Reading a nanobody interface on a Flavobacteriales SH3 domain-containing protein

Tryptophan is the signature residue of this site. The target, an SH3 domain-containing protein from Flavobacteriales, displays a cluster of these broad, flat rings on its strands, with glutamates and lysines around them. The binder is a nanobody of 125 residues. All structures and binding changes here are computed predictions, not measurements.

Target sequence: MKIKLLKILEDYKTKYENPMVLNIGEKVKLGQEEKEEKWKGWIWAESATNQGWVPIQILALGEDNKTATILEFYSSKELNVKKGDLVEKIKSLNGWTWVKNLKTGNEGWIPDEIIG

Starting nanobody: DVQLVESGGGLVQPGGSLRLSCAASGRTVSRDAMGWFRQAPGKAREFVVAINYGGTTDDAVSLEGRFTISRDNAKNTVYLQINSLRPEDTAVYYCASLPPGLGSLSTEEEGYDYWGQGTLVTVSS

The two are predicted to dock like this:
């Protein structure tokens, strides 16, 4: 049970509000998957209350590939971090890493480009 | 990495309508969240309306639904339809783009990376 620590190499400030939150078993409507290499593996999803980008790894696709059922809890929340911060790596998907800031306990996605 | 140019401003009578355009160049903005902001003389710039990738919009409640954003991705252009114009709508109107991230949209100006130079709308008093 070792904590994987990452060092933040540059500031990152989230630009989006009201992160999408999806619970296991929730159904969503799917939009277009991102084709750019940096964004590969993210697909637009519409829930009953929100919209945002979702990693394809957590989706069980419906028969026509236009809907999906959510396989695990997901939040699109991004985390504000500053250069030199230490964070715990929780998981990485598609060029983004979900981390926990050890000082504040806050969690969220940061782009892999800012991690040492 | 994108240039935004607003057009369509001018002098209008109270109760009139205008359609502003925001032409993007340098790259496509079809995947950006796009917003309109305005700055009246002597006031801070304020949020008007935004549209996300999926076409969902969010508008300032104080504007009572008089401002409608739309986008035409084939033309790489965003529009602001302003109806029932009032003298207090006199302002420079700015188009802004929020490049792709994981979320839907933002109503805060500091979230937007790229801005046009603005177009002046004057409503006679």
């Amino acid at each position: 049970m070792k904590i994987k620590l990452l060092k933040i190499l540059e500031d990152y400030k989230t630009k989006y509000e009201n992160p999408m939150v999806l619970n296991i078993g929730e159904k969503v409507k799917l939009g277009q998957e991102e084709k750019e290499e940096k964004w590969k593996g993210w697909i637009w999803a519409e829930s009953a209350t929100n919209q945002g980008w979702v990693p394809i790894q957590i989706l069980a696709l419906g028969e026509d590939n236009k809907t999906a059922t959510i396989l695990e809890f997901y939040s699109s929340k991004e985390l504000n971090v500053k250069k030199g911060d230490l964070v715990e790596k929780i998981k990485s998907l598609n060029g983004w890493t979900w981390v926990k800031n050890l000082k504040t306990g806050n969690e969220g996605w940061i782009p892999d480009e800012i991690i040492g | 990495d994108v240039q935004l140019v607003e057009s369509g401003g001018g002098l209008v009578q109270p109760g009139g309508s205008l359609r502003l355009s925001c032409a993007a160049s340098g790259r496509t903005v079809s995947r950006d969240a796009m917003g309109w902001f305005r700055q009246a003389p002597g006031k801070a710039r304020e949020f008007v309306v935004a549209i996300n990738y999926g076409g969902t919009t969010d508008d300032a409640v104080s504007l009572e639904g008089r401002f409608t954003i739309s986008r035409d991705n084939a033309k790489n252009t965003v529009y602001l339809q302003i109806n029932s114009l009032r003298p207090e709508d006199t302002a420079v109107y700015y188009c802004a783009s929020l490049p792709p991230g994981l979320g839907s949209l933002s109503t805060e100006e500091e979230g937007y990376d790229y801005w046009g130079q603005g177009t002046l709308v004057t409503v006679s008093s």

Numbering runs sequentially along each chain and follows no antibody scheme. Each mutant is made from the best design so far, called the parent. At the start, the binder's CDR1 loop reaches target E34, CDR2 lies against target W44, Q51 and W53, and CDR3 touches both the tryptophans and the target's K15 to E17 stretch.

We begin in CDR2 with N52→L. The binder's asparagine rests on target W44 and hydrogen bonds to target Q51. Predicted binding after this change deteriorates sharply, and the parent stays. The mutant has no reliable placement on the target, so there are no new contacts to read. Leucine is close to asparagine in size but branches into two methyl groups, which suggests that the polar amide matters in this pose.

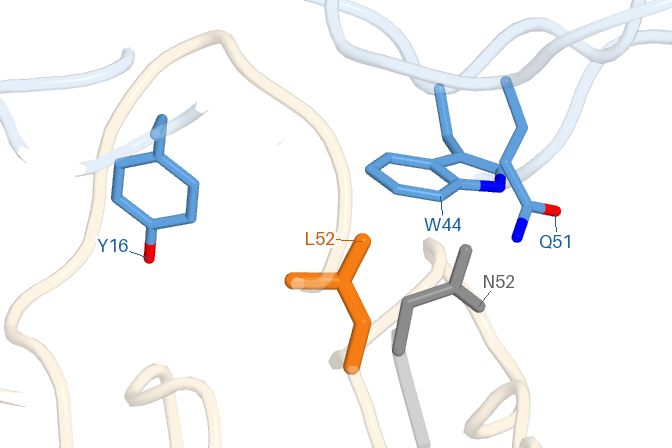
N52→L near target Y16, W44 and Q51, with the old side chain gray, the new one orange and target residues blue. Only one of the repeated predictions is pictured each time, with dashes for its possible hydrogen bonds; some don't hold up in repeat predictions, and the text doesn't count them.

Next come G101→F and G103→Y together in CDR3. Binder G101 hydrogen bonds through its backbone to target Y16, while G103 only brushes target Y16, W44, G52, W53, S76 and E78. Binding after the pair is predicted to be far worse than that of the parent, and neither is kept. No dependable pose emerges. The rings may crowd the loop, or it may need glycine's backbone freedom, but we cannot assign the loss to either change.

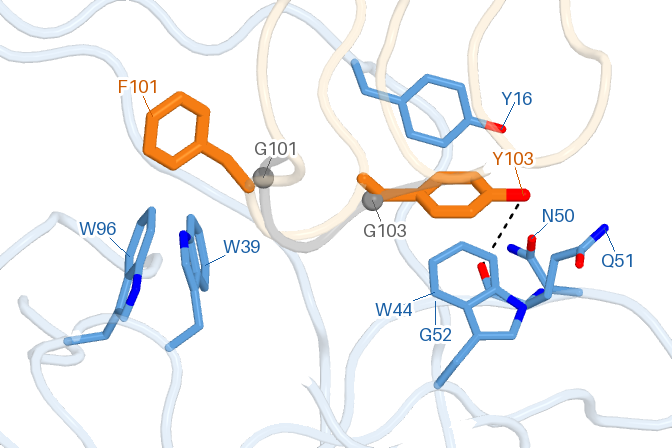
G101→F and G103→Y among target Y16, W39, W44, Q51 and W96.

Now pair R31→W in CDR1 with G101→S. The arginine lies against target E34 and forms a salt bridge with it, and the glycine has its backbone bond to target Y16. The prediction for this pair: a far worse binder. Its position on the target is uncertain, and it is dropped. Losing the charge pair is a plausible cost, as is replacing the glycine, and this mutant does not separate the two.

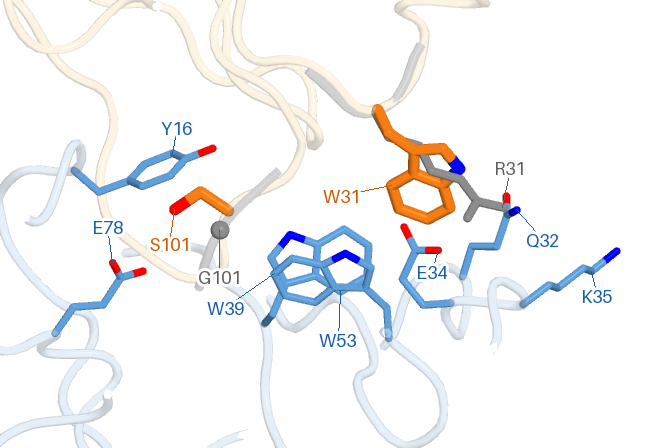
R31→W and G101→S laid onto the parent's pose, near target Y16, E34, W39 and W53.

G111→I changes a CDR3 glycine that only grazes target K15. On evaluation, this mutant is predicted to bind far more weakly than the parent, which stays. No trustworthy complex results, and so faint an original contact does not explain the loss. Perhaps a bulky, beta-branched residue disturbs the shape of the loop.

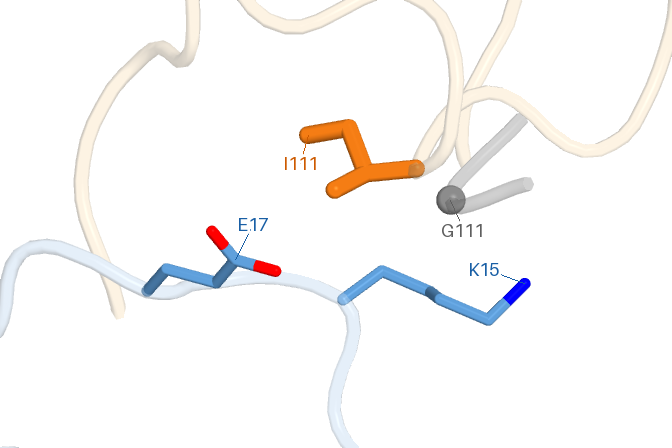
G111→I beside target K15 and E17.

G101→M changes, on its own, the glycine whose backbone bonds to target Y16. According to the structural model, it greatly decreases binding, and it is discarded. Again the pose is unresolved. Phenylalanine, serine and methionine at position 101 have all accompanied large losses, although only methionine is tested alone. The simplest inference is that this loop needs glycine's small size or unusual backbone angles.

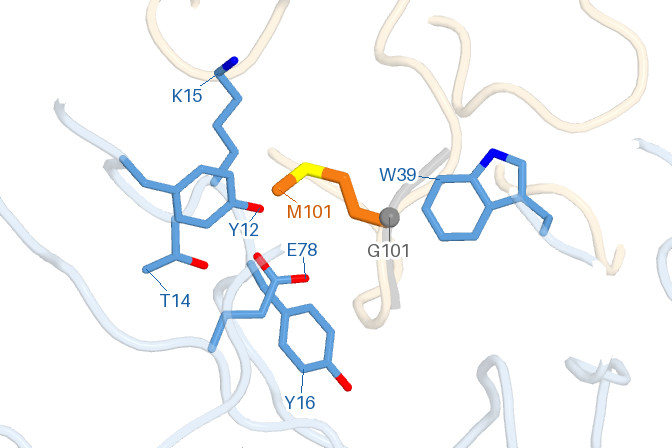
G101→M with target Y12, K15, Y16, W39 and E78.

Consider L102→P with G103→S. Binder L102 sits against target W39, W42, E78, W96 and W109, and its backbone hydrogen bonds to target E78 and to the backbone of target W53. G103 makes only glancing contacts. Think of this pair as a predicted upgrade to binding; it becomes the parent.

The pose shifts. P102 nestles against target W42, S76, E78, W96 and W109, and S103 bonds to target E78 through both backbone and side chain. Binder P100, S104 and E110 gain contacts with target W53, W44 and K13, respectively, while N52 loses its bond to target Q51 and L98 leaves target K15 and Y16. Proline stacks well on aromatic rings and stiffens a loop, which may explain the gain, but the credit belongs to the pair.

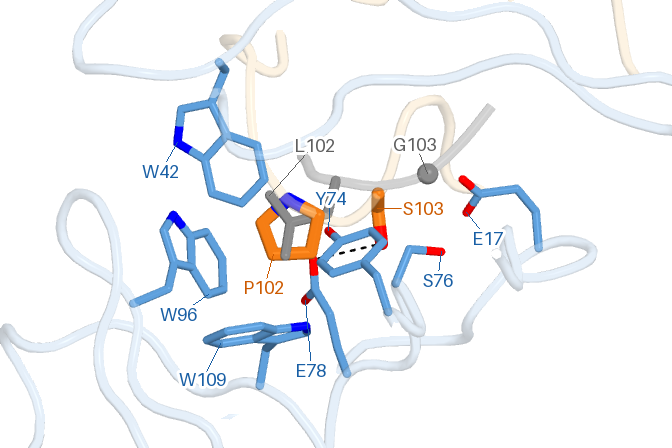
L102→P and G103→S with target W42, S76, E78, W96 and W109.

Back in CDR2, Y53→E replaces a tyrosine that leans on target W44 and W53. Modelled binding after this change deteriorates, so the tyrosine stays. The glutamate still touches both tryptophans. Binder R27 and R31 gain contacts with target E36 and Q32, respectively, and binder D32 comes close to the like charge of target E34. A carboxylate is probably a poorer partner for tryptophan than an aromatic ring is, especially on an already acidic surface.

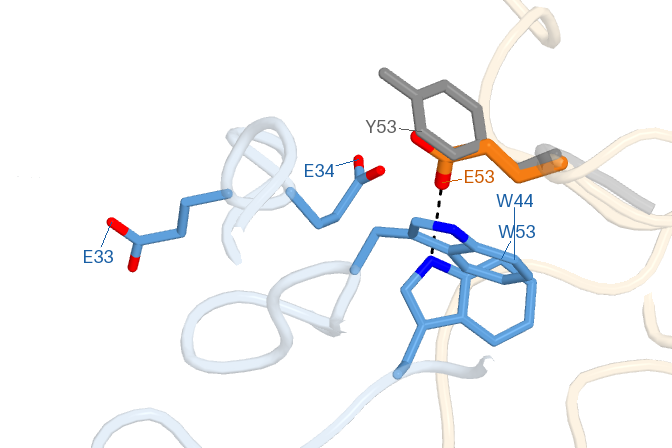
Y53→E with target E33, E34, W44 and W53.

Y53→L comes together with L105→P. The tyrosine rests on target W44 and W53, and the CDR3 leucine on target E17. Binding of this mutant is expected to be far worse than that of the parent, and both changes are dropped. It cannot be placed with confidence. The missing aromatic ring, a backbone constrained by proline, or both could be responsible.

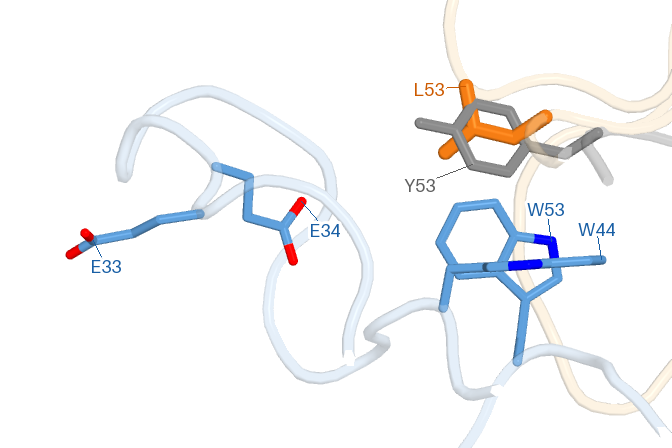
Y53→L with target E33, E34, W44 and W53.

S103→A removes the hydroxyl from a serine whose side chain and backbone both bond to target E78. The computed result: essentially no change in binding. The parent keeps its serine. Alanine preserves the backbone bond and fits against target Y16 and E78, so the hydroxyl's bond appears to be either dispensable or replaceable by a little packing.

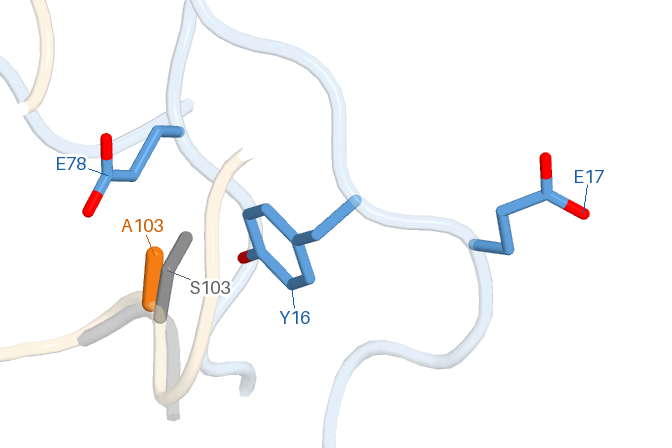
S103→A beside target Y16, E17 and E78.

G54→R changes a CDR2 glycine that scarcely reaches target W44 and Q51. When evaluated, this mutant is predicted to bind more strongly than the parent, and it takes the parent's place. The arginine lies along target W44 and forms a salt bridge with target E46. Elsewhere, binder R27 gains salt bridges to target E34 and E36, and R31 a hydrogen bond to target Q32. Arginine likely suits this spot because it can cover a ring and reach a neighboring acid at once.

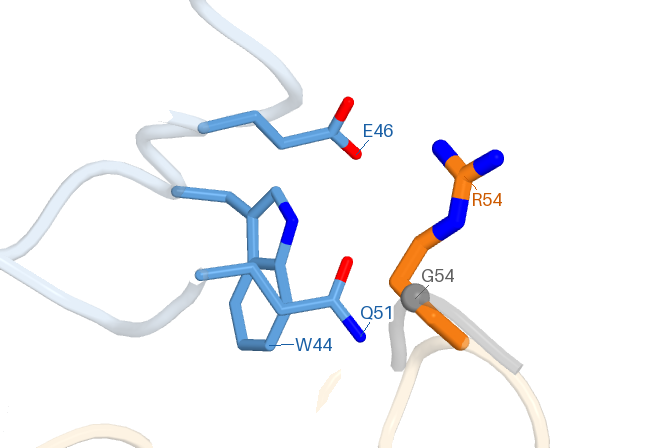
G54→R with target W44, E46 and Q51.

S103→F puts a ring in place of the serine bonded to target E78. According to the structural model, this sharply decreases binding, and serine is retained. No credible pose is found. Glycine, serine and alanine are all accommodated here, whereas phenylalanine is not, and the earlier mutant containing tyrosine also fared badly. Position 103 probably has room only for a small residue.

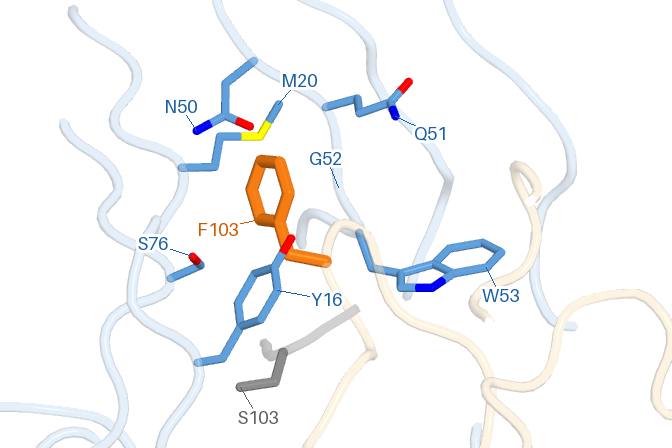
S103→F laid onto the parent's pose, near target Y16, Q51, G52, W53 and S76.

Y53→D revisits the binder tyrosine, which now touches target Q32 as well as W44 and W53. Think of it as a large downgrade to predicted binding; it is not carried forward. The aspartate keeps only target W44, and the pose shifts. Binder R31 leaves target Q32 for W44, and R27 loses its salt bridge to target E36, although D58 and P100 gain contacts with target K15 and W39. A short, charged side chain seems unable to span the two tryptophans.

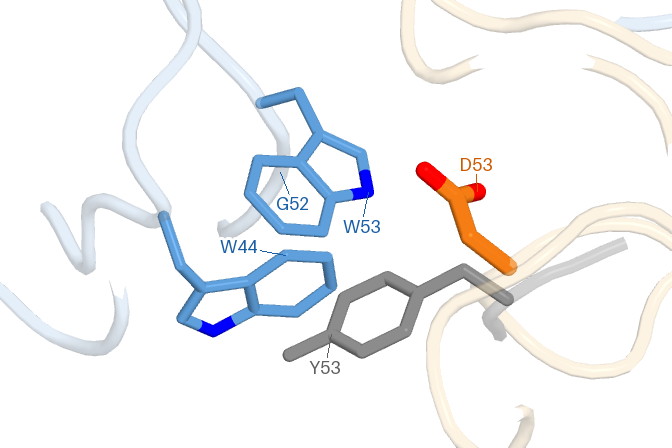
Y53→D with target W44, G52 and W53, the parent laid onto the mutant's pose.

D113→K reverses the charge of a CDR3 residue that rests against target W39. Predicted binding after this change improves, and the mutant becomes the parent. The lysine keeps the W39 contact and adds a salt bridge to target E113, while binder T107 comes to touch target K15. The likely logic echoes position 54: a long, positive side chain suits a tryptophan with a glutamate nearby.

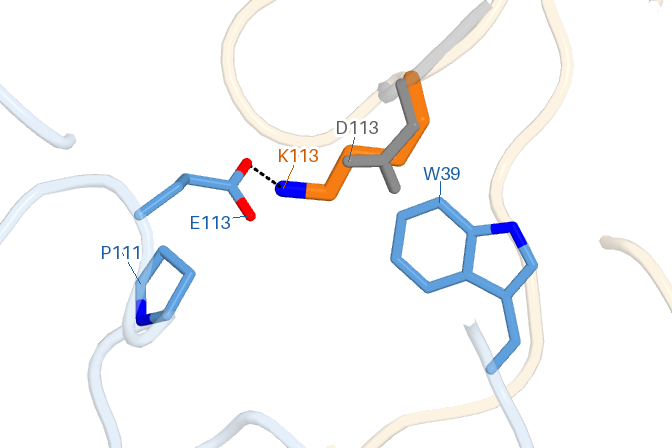
Binder D113→K with target W39, P111 and E113.

S30→T adds a methyl group to a CDR1 serine in slight contact with target Q32. Computed binding is about on par with that of the parent, so serine stays. The threonine makes no consistent contact with the target. Notice that this mutant also loses the K113 salt bridge and the T107 contact at no clear cost, so those contacts may not fully explain the gain from D113→K.

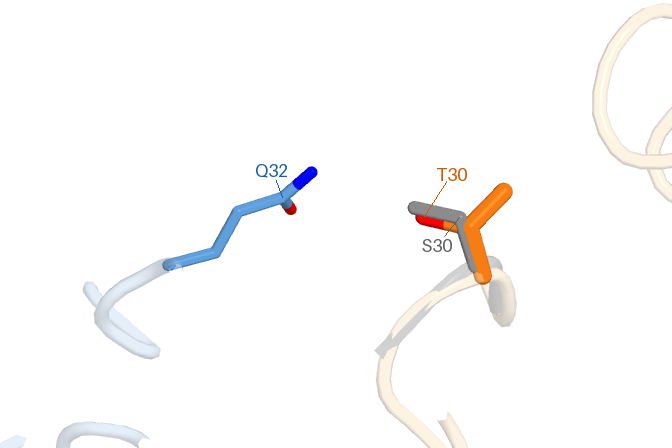
S30→T beside target Q32.

R54→L replaces the arginine that lies on target W44 and pairs with target E46. The prediction: a worse binder, so arginine is kept. Leucine still touches W44 but cannot form the salt bridge. This suggests that the charge contributes something that hydrophobic contact alone does not supply.

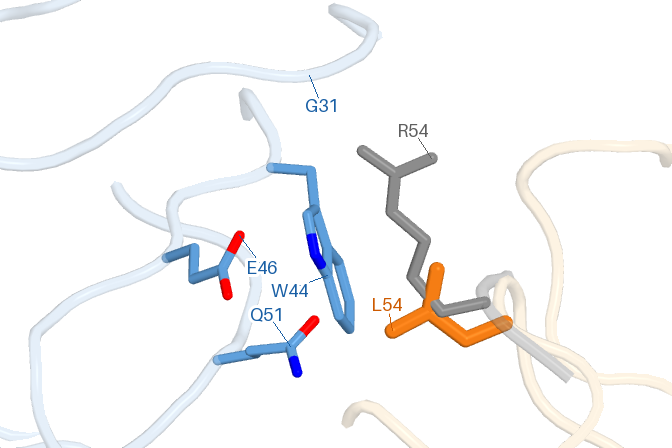
R54→L with target G31, W44, E46 and Q51.

Y53→H exchanges one ring for another. In this parent, the tyrosine contacts target Q32, W44 and W53 and hydrogen bonds to the backbone of Q32. On evaluation, the mutant is predicted to bind far more weakly than the parent, and it is set aside. The pose shifts, with histidine touching target W44 and Q51 and bonding to the backbone of Q51. Binder R27 loses target E36 and R31 loses its bond to target Q32, while R31 gains target W44 and D58 gains target Y16. Aromaticity alone is apparently insufficient, and tyrosine's reach probably matters too.

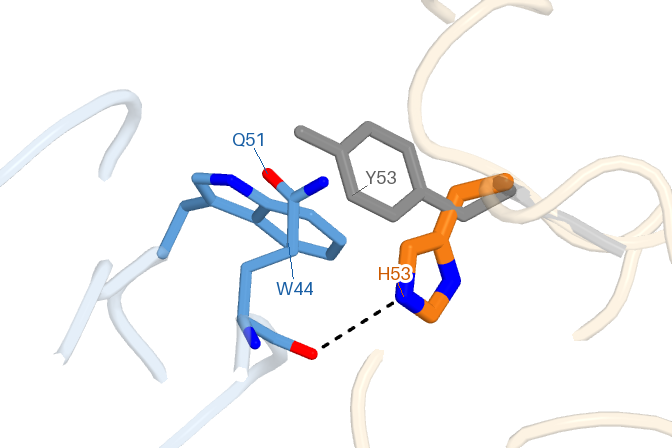
Y53→H with target W44 and Q51, the parent laid onto the mutant's pose.

The best design overall carries G54→R, L102→P, G103→S and D113→K. It is predicted to bind far better than the starting nanobody, and its interface is modelled with confidence.

Final sequence: DVQLVESGGGLVQPGGSLRLSCAASGRTVSRDAMGWFRQAPGKAREFVVAINYRGTTDDAVSLEGRFTISRDNAKNTVYLQINSLRPEDTAVYYCASLPPGPSSLSTEEEGYKYWGQGTLVTVSS

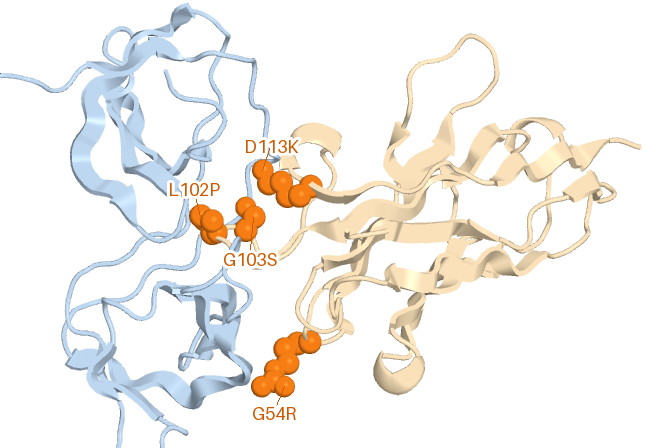
The whole final complex, with the target pale blue, the binder pale orange and the side chains that differ from the start as orange spheres.

What does this target want? The predictions favor a binder that covers its tryptophans and offers positive charge to the glutamates beside them. In CDR2, that means tyrosine at 53 across target W44 and W53, and arginine at 54 between target W44 and E46. In CDR1, R27 and R31 face target E34, with R27 also reaching E36. In CDR3, the favored arrangement is proline at 102 among target W42, W96 and W109, together with serine or alanine at 103, whose backbone bonds to target E78. Lysine is preferred to aspartate at 113, beside target W39.

The predictions argue against an acid or histidine at binder position 53, leucine at 54 and a large ring at 103. They also favor leaving N52, G101 and G111 alone, although those positions are tested only in the starting design.